Researcher: The target is a zinc-ribbon domain-containing protein from Sphingomonadales: MSRYVDGIPVPTCVFEAAAWHQTVRIRCACGHTAFHDPHGLWWLCRCRHWDDGFRALVPRFYCTRCLASLRRKVRPASIDVAKASATIYLPMPPDRVWKSEIRRFRG

The starting nanobody, numbered sequentially along its chain, is: QLQLVESGGGLVQAGGSMRLSCAASGSIIYYGMGWHRQAPGKQRELVAAIQDTSTNDDDSVKGRFTISRDNTKNTVYLQMNSLKVEDTAVYYCARASSFSPGLEYWGQGTQVTVSS

Here is the predicted structure of the unmutated complex.
Amino acid sequence: MSRYVDGIPVPTCVFEAAAWHQTVRIRCACGHTAFHDPHGLWWLCRCRHWDDGFRALVPRFYCTRCLASLRRKVRPASIDVAKASATIYLPMPPDRVWKSEIRRFRG
Amino acid sequence: QLQLVESGGGLVQAGGSMRLSCAASGSIIYYGMGWHRQAPGKQRELVAAIQDTSTNDDDSVKGRFTISRDNTKNTVYLQMNSLKVEDTAVYYCARASSFSPGLEYWGQGTQVTVSS
């Protein structure tokens, strides 16, 4: 699940992105891009019982720009991490839940 | 948490116009925003949507409704023209993540009643 490059973790899922403080970037072929805070996105996945791996998430979403401009539900082209600041915040996990999960991850 | 408060609804005669407002307690600039409506006994339906500068309206309102936003006031508007009795419904403002189905925030709704 996680991997390292030059001692730096490279997240492959939303949980790892949250654990390493990385913004999740979702992009559409139309050019629309969203920068998600990973914690709220992780909590959404947890509540929906979704696999939070980036590839597994693609079919769960559709682009709101394509819906607004074309009235079509178009799936994202990609989901990955980015250094950009997050601009989309979803409801956060309860603090106690997050602390429990991160403790297990880090050991 | 984000709160959305609709206003501007009420009673209007067929052929009339009405503007709904949706005030958000936080920023809406990067989010998808939409107006939905639900008539008694029917499913809630998306009426108009906006993402950045891209907008549309549903075929059921065909060019009669215009969604817009004022990002400095964190407010979304629905201008409704040439109102028909079948437009009678509770109208809800919603904020979606930029990619759905993120969690959506909903207002409590405002009643629009169109009389003949």

Modeller: Every structure and every effect on binding here is a computational prediction, not a measurement.

Researcher: Is Tyr31→Ile in the binder's CDR1 likely to hurt the interaction with the target?

Modeller: Yes, it is predicted to hurt it badly. Tyr31 rests against target Ile88 and hydrogen-bonds to the backbone of target Tyr89. With isoleucine, the binder cannot be placed reliably, perhaps because a short, branched side chain is a poor stand-in for the ring. The starting sequence remains the working design.

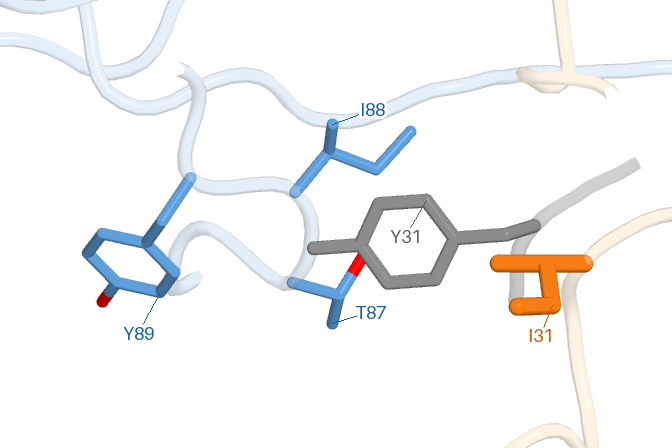
Tyr31→Ile, with the old side chain in gray, the new one in orange, and target Thr87, Ile88 and Tyr89 in blue. The close-ups each come from a single predicted structure, whose polar contacts are dashed; the text follows the consensus of the predictions, so the two can differ.

Researcher: Could Phe99→Trp in CDR3 weaken the interaction?

Modeller: Unlikely; predicted binding stays similar. Phe99 nestles among target residues including Ile26, Cys28, His32, Ala34, Phe61 and Pro76. Tryptophan keeps most of these neighbours and adds a backbone hydrogen bond with target Tyr62, while contacts elsewhere are both gained and lost. The site seems to accept either ring, and Phe99 stays.

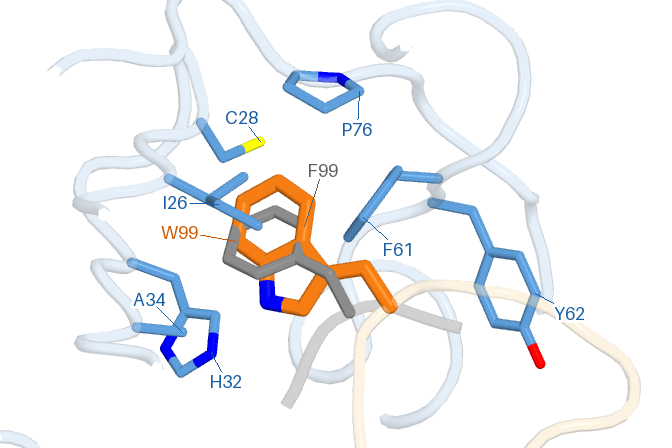
Phe99→Trp among target Ile26, Cys28, His32, Ala34, Phe61, Tyr62 and Pro76.

Researcher: What's Tyr30→Val in CDR1 likely to do to binding?

Modeller: It is expected to diminish it. Tyr30 lies against target Thr87, and valine may be too short to reach, though this design gives no dependable bound structure to check. Tyr30 is kept.

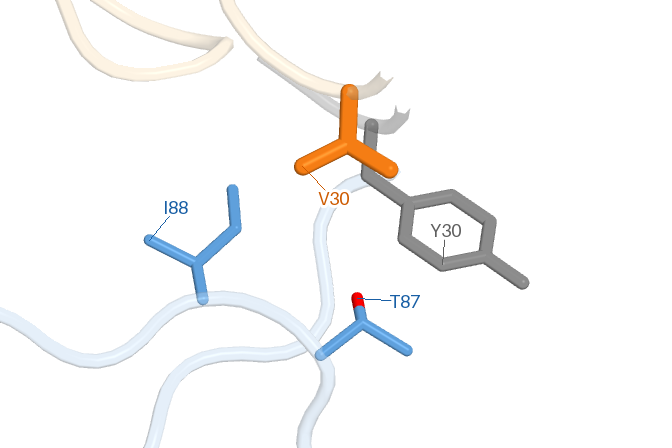
Tyr30→Val beside target Thr87 and Ile88.

Researcher: Is Tyr31→Phe likely to hurt the interaction?

Modeller: Yes, it is predicted to, though less than isoleucine. Phenylalanine retains the ring that meets target Ile88 but lacks the hydroxyl that bonds to target Tyr89. That bond may matter in the present design, but the variant's placement is too uncertain to tell. Tyr31 stays.

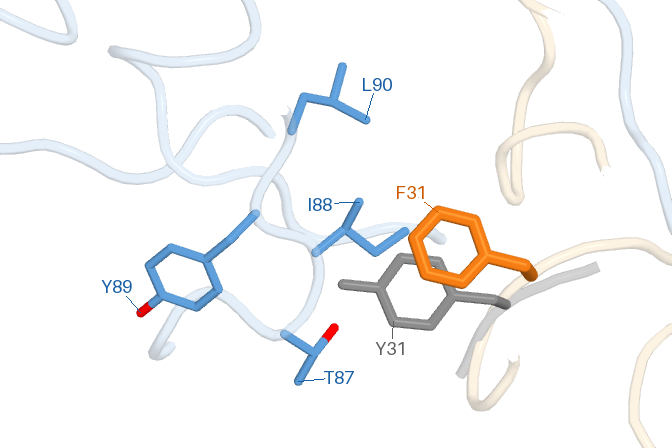
Tyr31→Phe with target Thr87, Ile88, Tyr89 and Leu90.

Researcher: Could Asn56→Gly in CDR2, together with Ser98→Pro in CDR3, weaken the interaction?

Modeller: Unlikely; the pair is predicted to strengthen it, and both enter the working design. Gly56 gives up asparagine's side-chain contacts with target Leu67, Ala68 and Arg71 but preserves the backbone hydrogen bond with Ala68. Pro98 keeps serine's backbone bonding to target Thr64, now hydrogen-bonds to His32, and fits against Ala34 and Ile88. Some nearby contacts are lost, including that of binder Ser54 with target Ser69. Proline may stiffen the loop while adding nonpolar contact, but neither substitution can be credited alone.

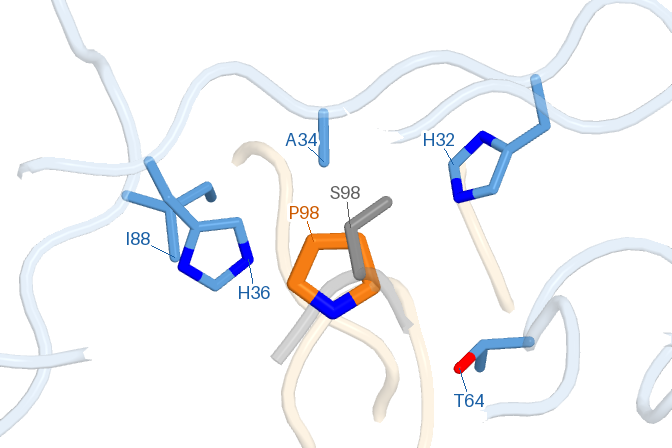
Ser98→Pro with target His32, Ala34, His36, Thr64 and Ile88.

Researcher: What's Gly56→Ser likely to do to binding?

Modeller: Likely nothing, by the prediction. Serine keeps the backbone bond with target Ala68, and its hydroxyl adds a bond to that residue's backbone. This may only repay the cost of taking the hydroxyl out of water. Gly56 remains.

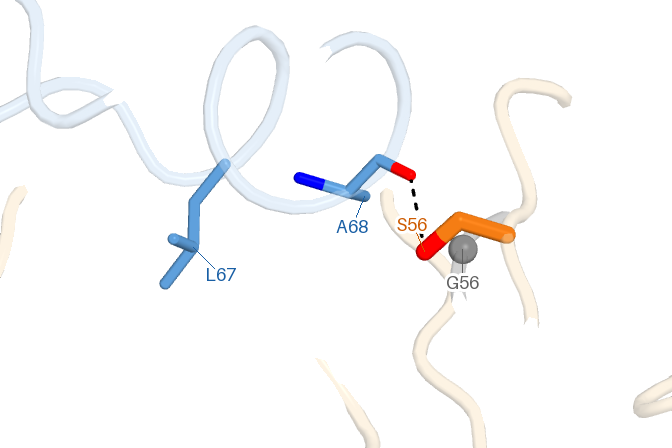
Gly56→Ser beside target Leu67 and Ala68.

Researcher: Are Thr55→His and Gly56→Ala, both in CDR2, likely to hurt the interaction?

Modeller: Yes, the predicted loss is large, and neither is kept. Thr55 only grazes target Ala68 and Ser69, while Gly56 bonds to the Ala68 backbone. The variant has no well-defined position on the target. Extra bulk might crowd this target helix, but either substitution could be responsible.

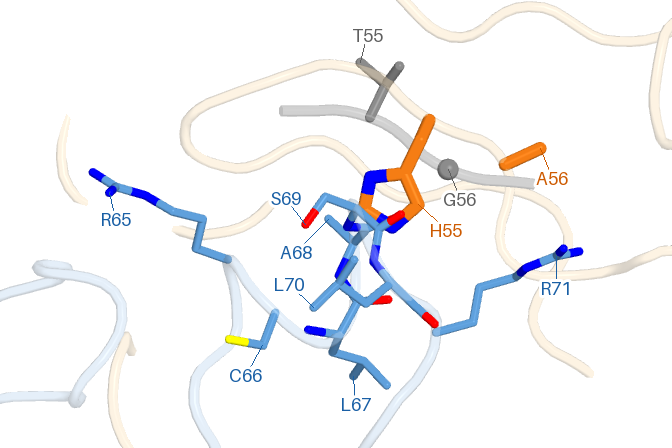
Thr55→His and Gly56→Ala, overlaid on the earlier design's pose, with target residues Arg65 through Arg71.

Researcher: Could Gln51→Asp in CDR2 weaken the interaction?

Modeller: Yes, it is expected to weaken it greatly. Gln51 lies against target His32, Thr64 and Arg65, and with aspartate no trustworthy complex emerges. A negative charge near arginine might look attractive, but the shorter side chain may lose that fit and leave its charge partly buried. Gln51 stays.

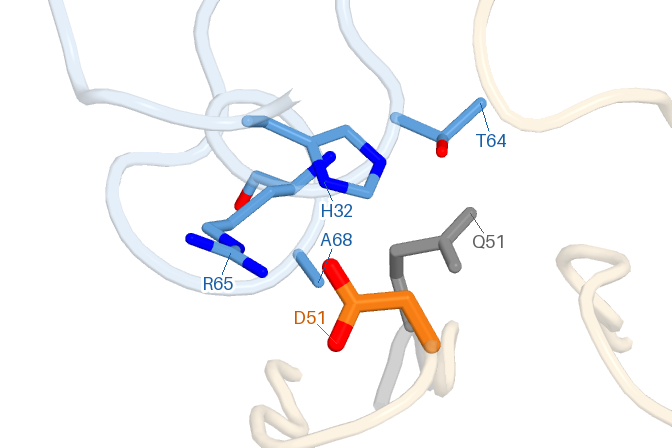
Gln51→Asp with target His32, Thr64, Arg65 and Ala68.

Researcher: What are Tyr30→Phe in CDR1 and Asp52→Glu in CDR2 likely to do to binding?

Modeller: They are predicted to diminish it sharply, so both are dropped. Tyr30 contacts target Thr87, and Asp52 forms a salt bridge with target Arg65. Both substitutions are conservative, yet the binder's placement becomes uncertain. The contacts don't reveal whether the missing hydroxyl, the longer acid or their combination is the cause.

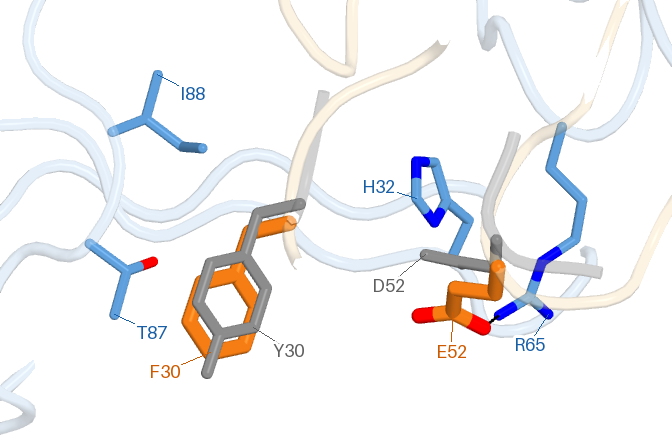
Tyr30→Phe and Asp52→Glu with target His32, Arg65, Thr87 and Ile88.

Researcher: Is Asp58→Trp in CDR2 likely to hurt the interaction?

Modeller: No, it is predicted to help a great deal, and Trp58 joins the working design. Asp58 forms a salt bridge with target Arg71 in the starting complex, but by this stage only brushes it. Tryptophan lies against both Leu67 and Arg71 of the target. Its broad ring probably suits this patch because it can cover the leucine and rest along the long arginine side chain.

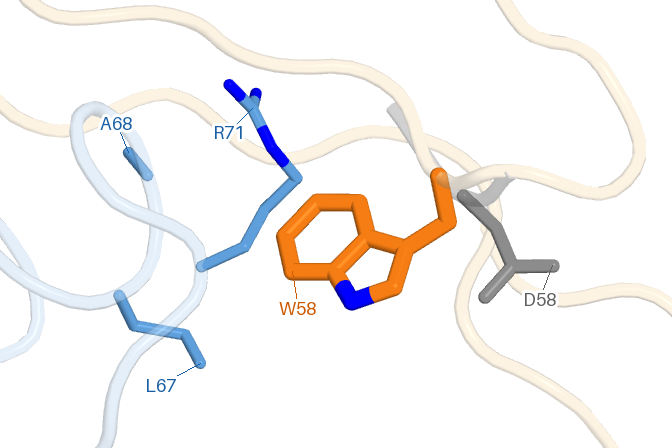
Asp58→Trp with target Leu67, Ala68 and Arg71.

Researcher: Could Ser100→Gly in CDR3 weaken the interaction?

Modeller: Unlikely; it is expected to strengthen it, and Gly100 is carried forward. Glycine loses serine's packing against target Tyr62 but keeps the backbone hydrogen bond to it, and binder Pro101 gains contact with target Trp50. Glycine's wider range of backbone angles may let the loop settle more comfortably.

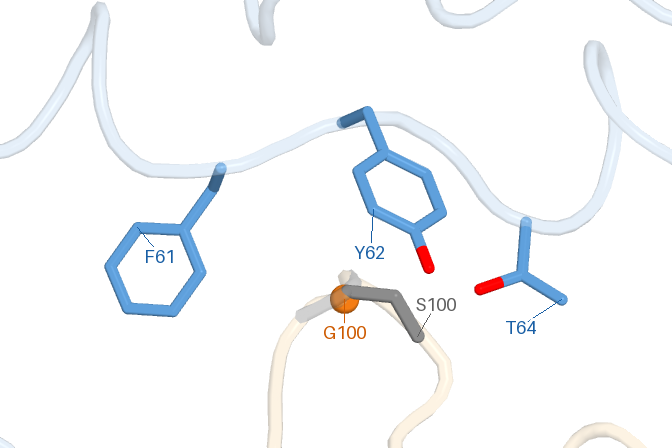
Ser100→Gly with target Phe61, Tyr62 and Thr64.

Researcher: What's Ala49→Ile in CDR2 likely to do to binding?

Modeller: Probably nothing; modelled binding is about the same. Alanine touches target Ala68, and isoleucine also reaches Thr64 and Leu67 on that helix. There seems to be room for it, but the contacts don't explain why the extra reach brings no gain. Ala49 stays.

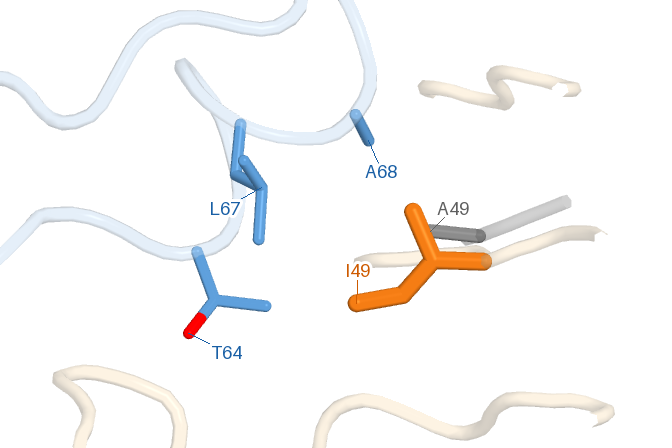
Ala49→Ile with target Thr64, Leu67 and Ala68.

Researcher: In the current working design, is Tyr31→Phe likely to hurt the interaction?

Modeller: No, here the predicted interaction stays about the same. The ring still meets target Ile88, although the hydrogen bond to target Tyr89 is gone. Since this substitution sets back the starting design, the changes adopted elsewhere may have made the hydroxyl dispensable. Tyr31 is retained.

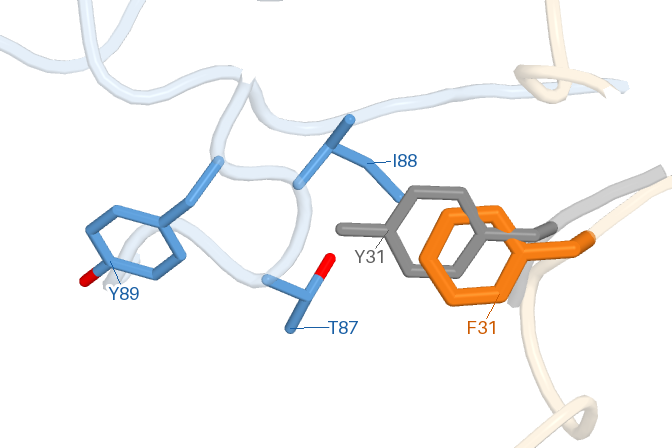
Tyr31→Phe beside target Thr87, Ile88 and Tyr89.

Researcher: Could Thr55→Val with Trp58→Tyr weaken the interaction?

Modeller: Yes, computed binding is much weaker, so neither is adopted. Val55, like threonine, only skims target Ala68 and Ser69. Tyr58 still lies against target Arg71, but trades packing against Leu67 for a hydrogen bond to its backbone. Uncovering that leucine is a plausible cause, though the valine may contribute too.

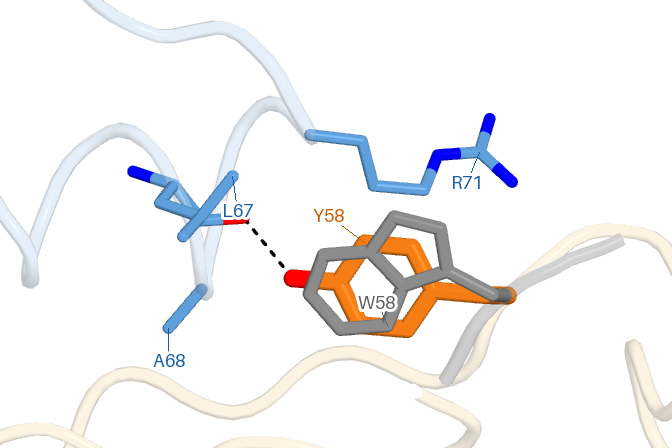
Trp58→Tyr with target Leu67, Ala68 and Arg71.

Researcher: What's Asp57→Ser in CDR2 likely to do to binding?

Modeller: No real change is predicted. Either residue makes only glancing contact with target Arg71, which suggests that the charge here contributes little. Asp57 stays.

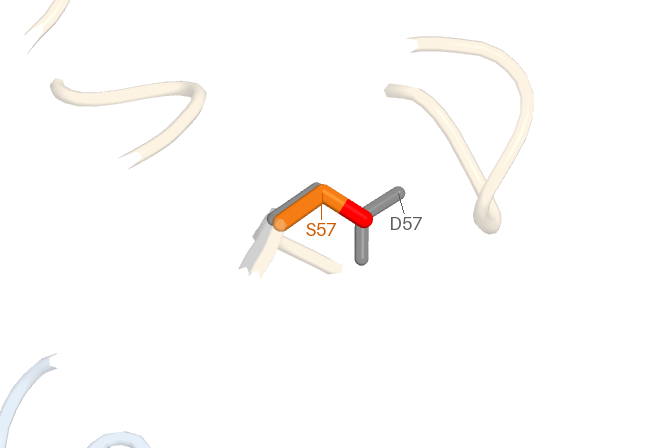
Asp57→Ser, with no target residue close enough to be drawn.

Researcher: Are Tyr31→Val and Gly32→Leu in CDR1 likely to hurt the interaction?

Modeller: Yes, they are predicted to hurt it severely, and both are set aside. Val31 loses tyrosine's hold on target Ile88 and Tyr89. Leu32 reaches target Thr64, whereas glycine has no lasting contact. Despite some new contacts from CDR3, binder Tyr30 leaves target Thr87, and binder Gln51 leaves target His32 and Thr64. The missing ring and the added bulk may both disturb the fit.

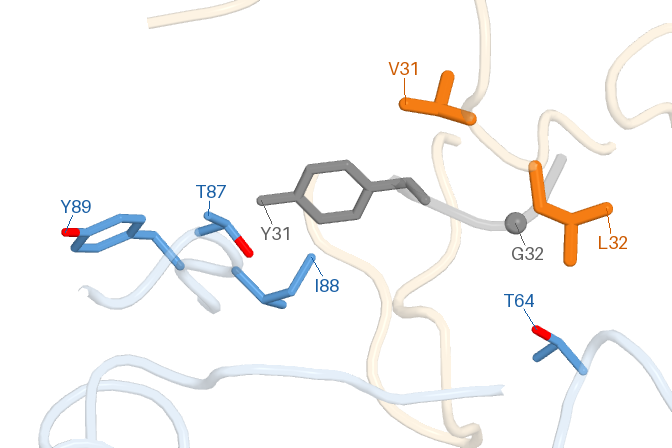
Tyr31→Val and Gly32→Leu with target Thr64, Thr87, Ile88 and Tyr89.

Researcher: Which design comes out best overall?

Modeller: The one carrying Asn56→Gly, Asp58→Trp, Ser98→Pro and Ser100→Gly. It is predicted to bind far better than the start, with a confidently modelled interface. Its sequence is: QLQLVESGGGLVQAGGSMRLSCAASGSIIYYGMGWHRQAPGKQRELVAAIQDTSTGDWDSVKGRFTISRDNTKNTVYLQMNSLKVEDTAVYYCARASPFGPGLEYWGQGTQVTVSS

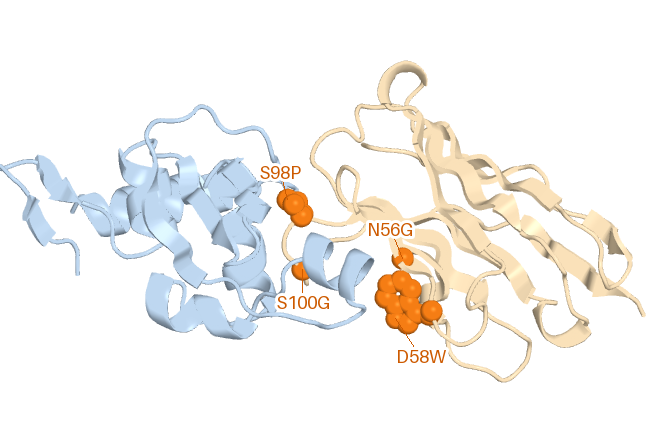
The whole final complex, with the target in pale blue, the binder in pale orange, and side chains that differ from the start as orange spheres.

Researcher: What does this target want from a binder?

Modeller: In CDR3, the predictions favor a large aromatic at position 99, phenylalanine or tryptophan, flanked by Pro98 and Gly100, whose backbones bond to target Thr64 and Tyr62. Binder Pro101 and Leu103 extend the contact to target Trp50 and Pro91, respectively.

In CDR2, they favor tryptophan at 58 against target Leu67 and Arg71, glutamine at 51 against target His32, Thr64 and Arg65, and glycine or serine at 56, bonded to the target Ala68 backbone. In CDR1, they favor tyrosine at 30 and an aromatic ring at 31 against target Thr87 and Ile88, with tyrosine the safer choice at 31. Binder positions 49 and 57 tolerate isoleucine and serine, respectively, without benefit.

The predictions argue against valine at 30, isoleucine at 31 and aspartate at 51. They also disfavor His55 with Ala56, Phe30 with Glu52, Val55 with Tyr58, and Val31 with Leu32, each judged only as a pair. Overall, they favor well-placed aromatic rings and preserved backbone hydrogen bonds over simply adding contacts.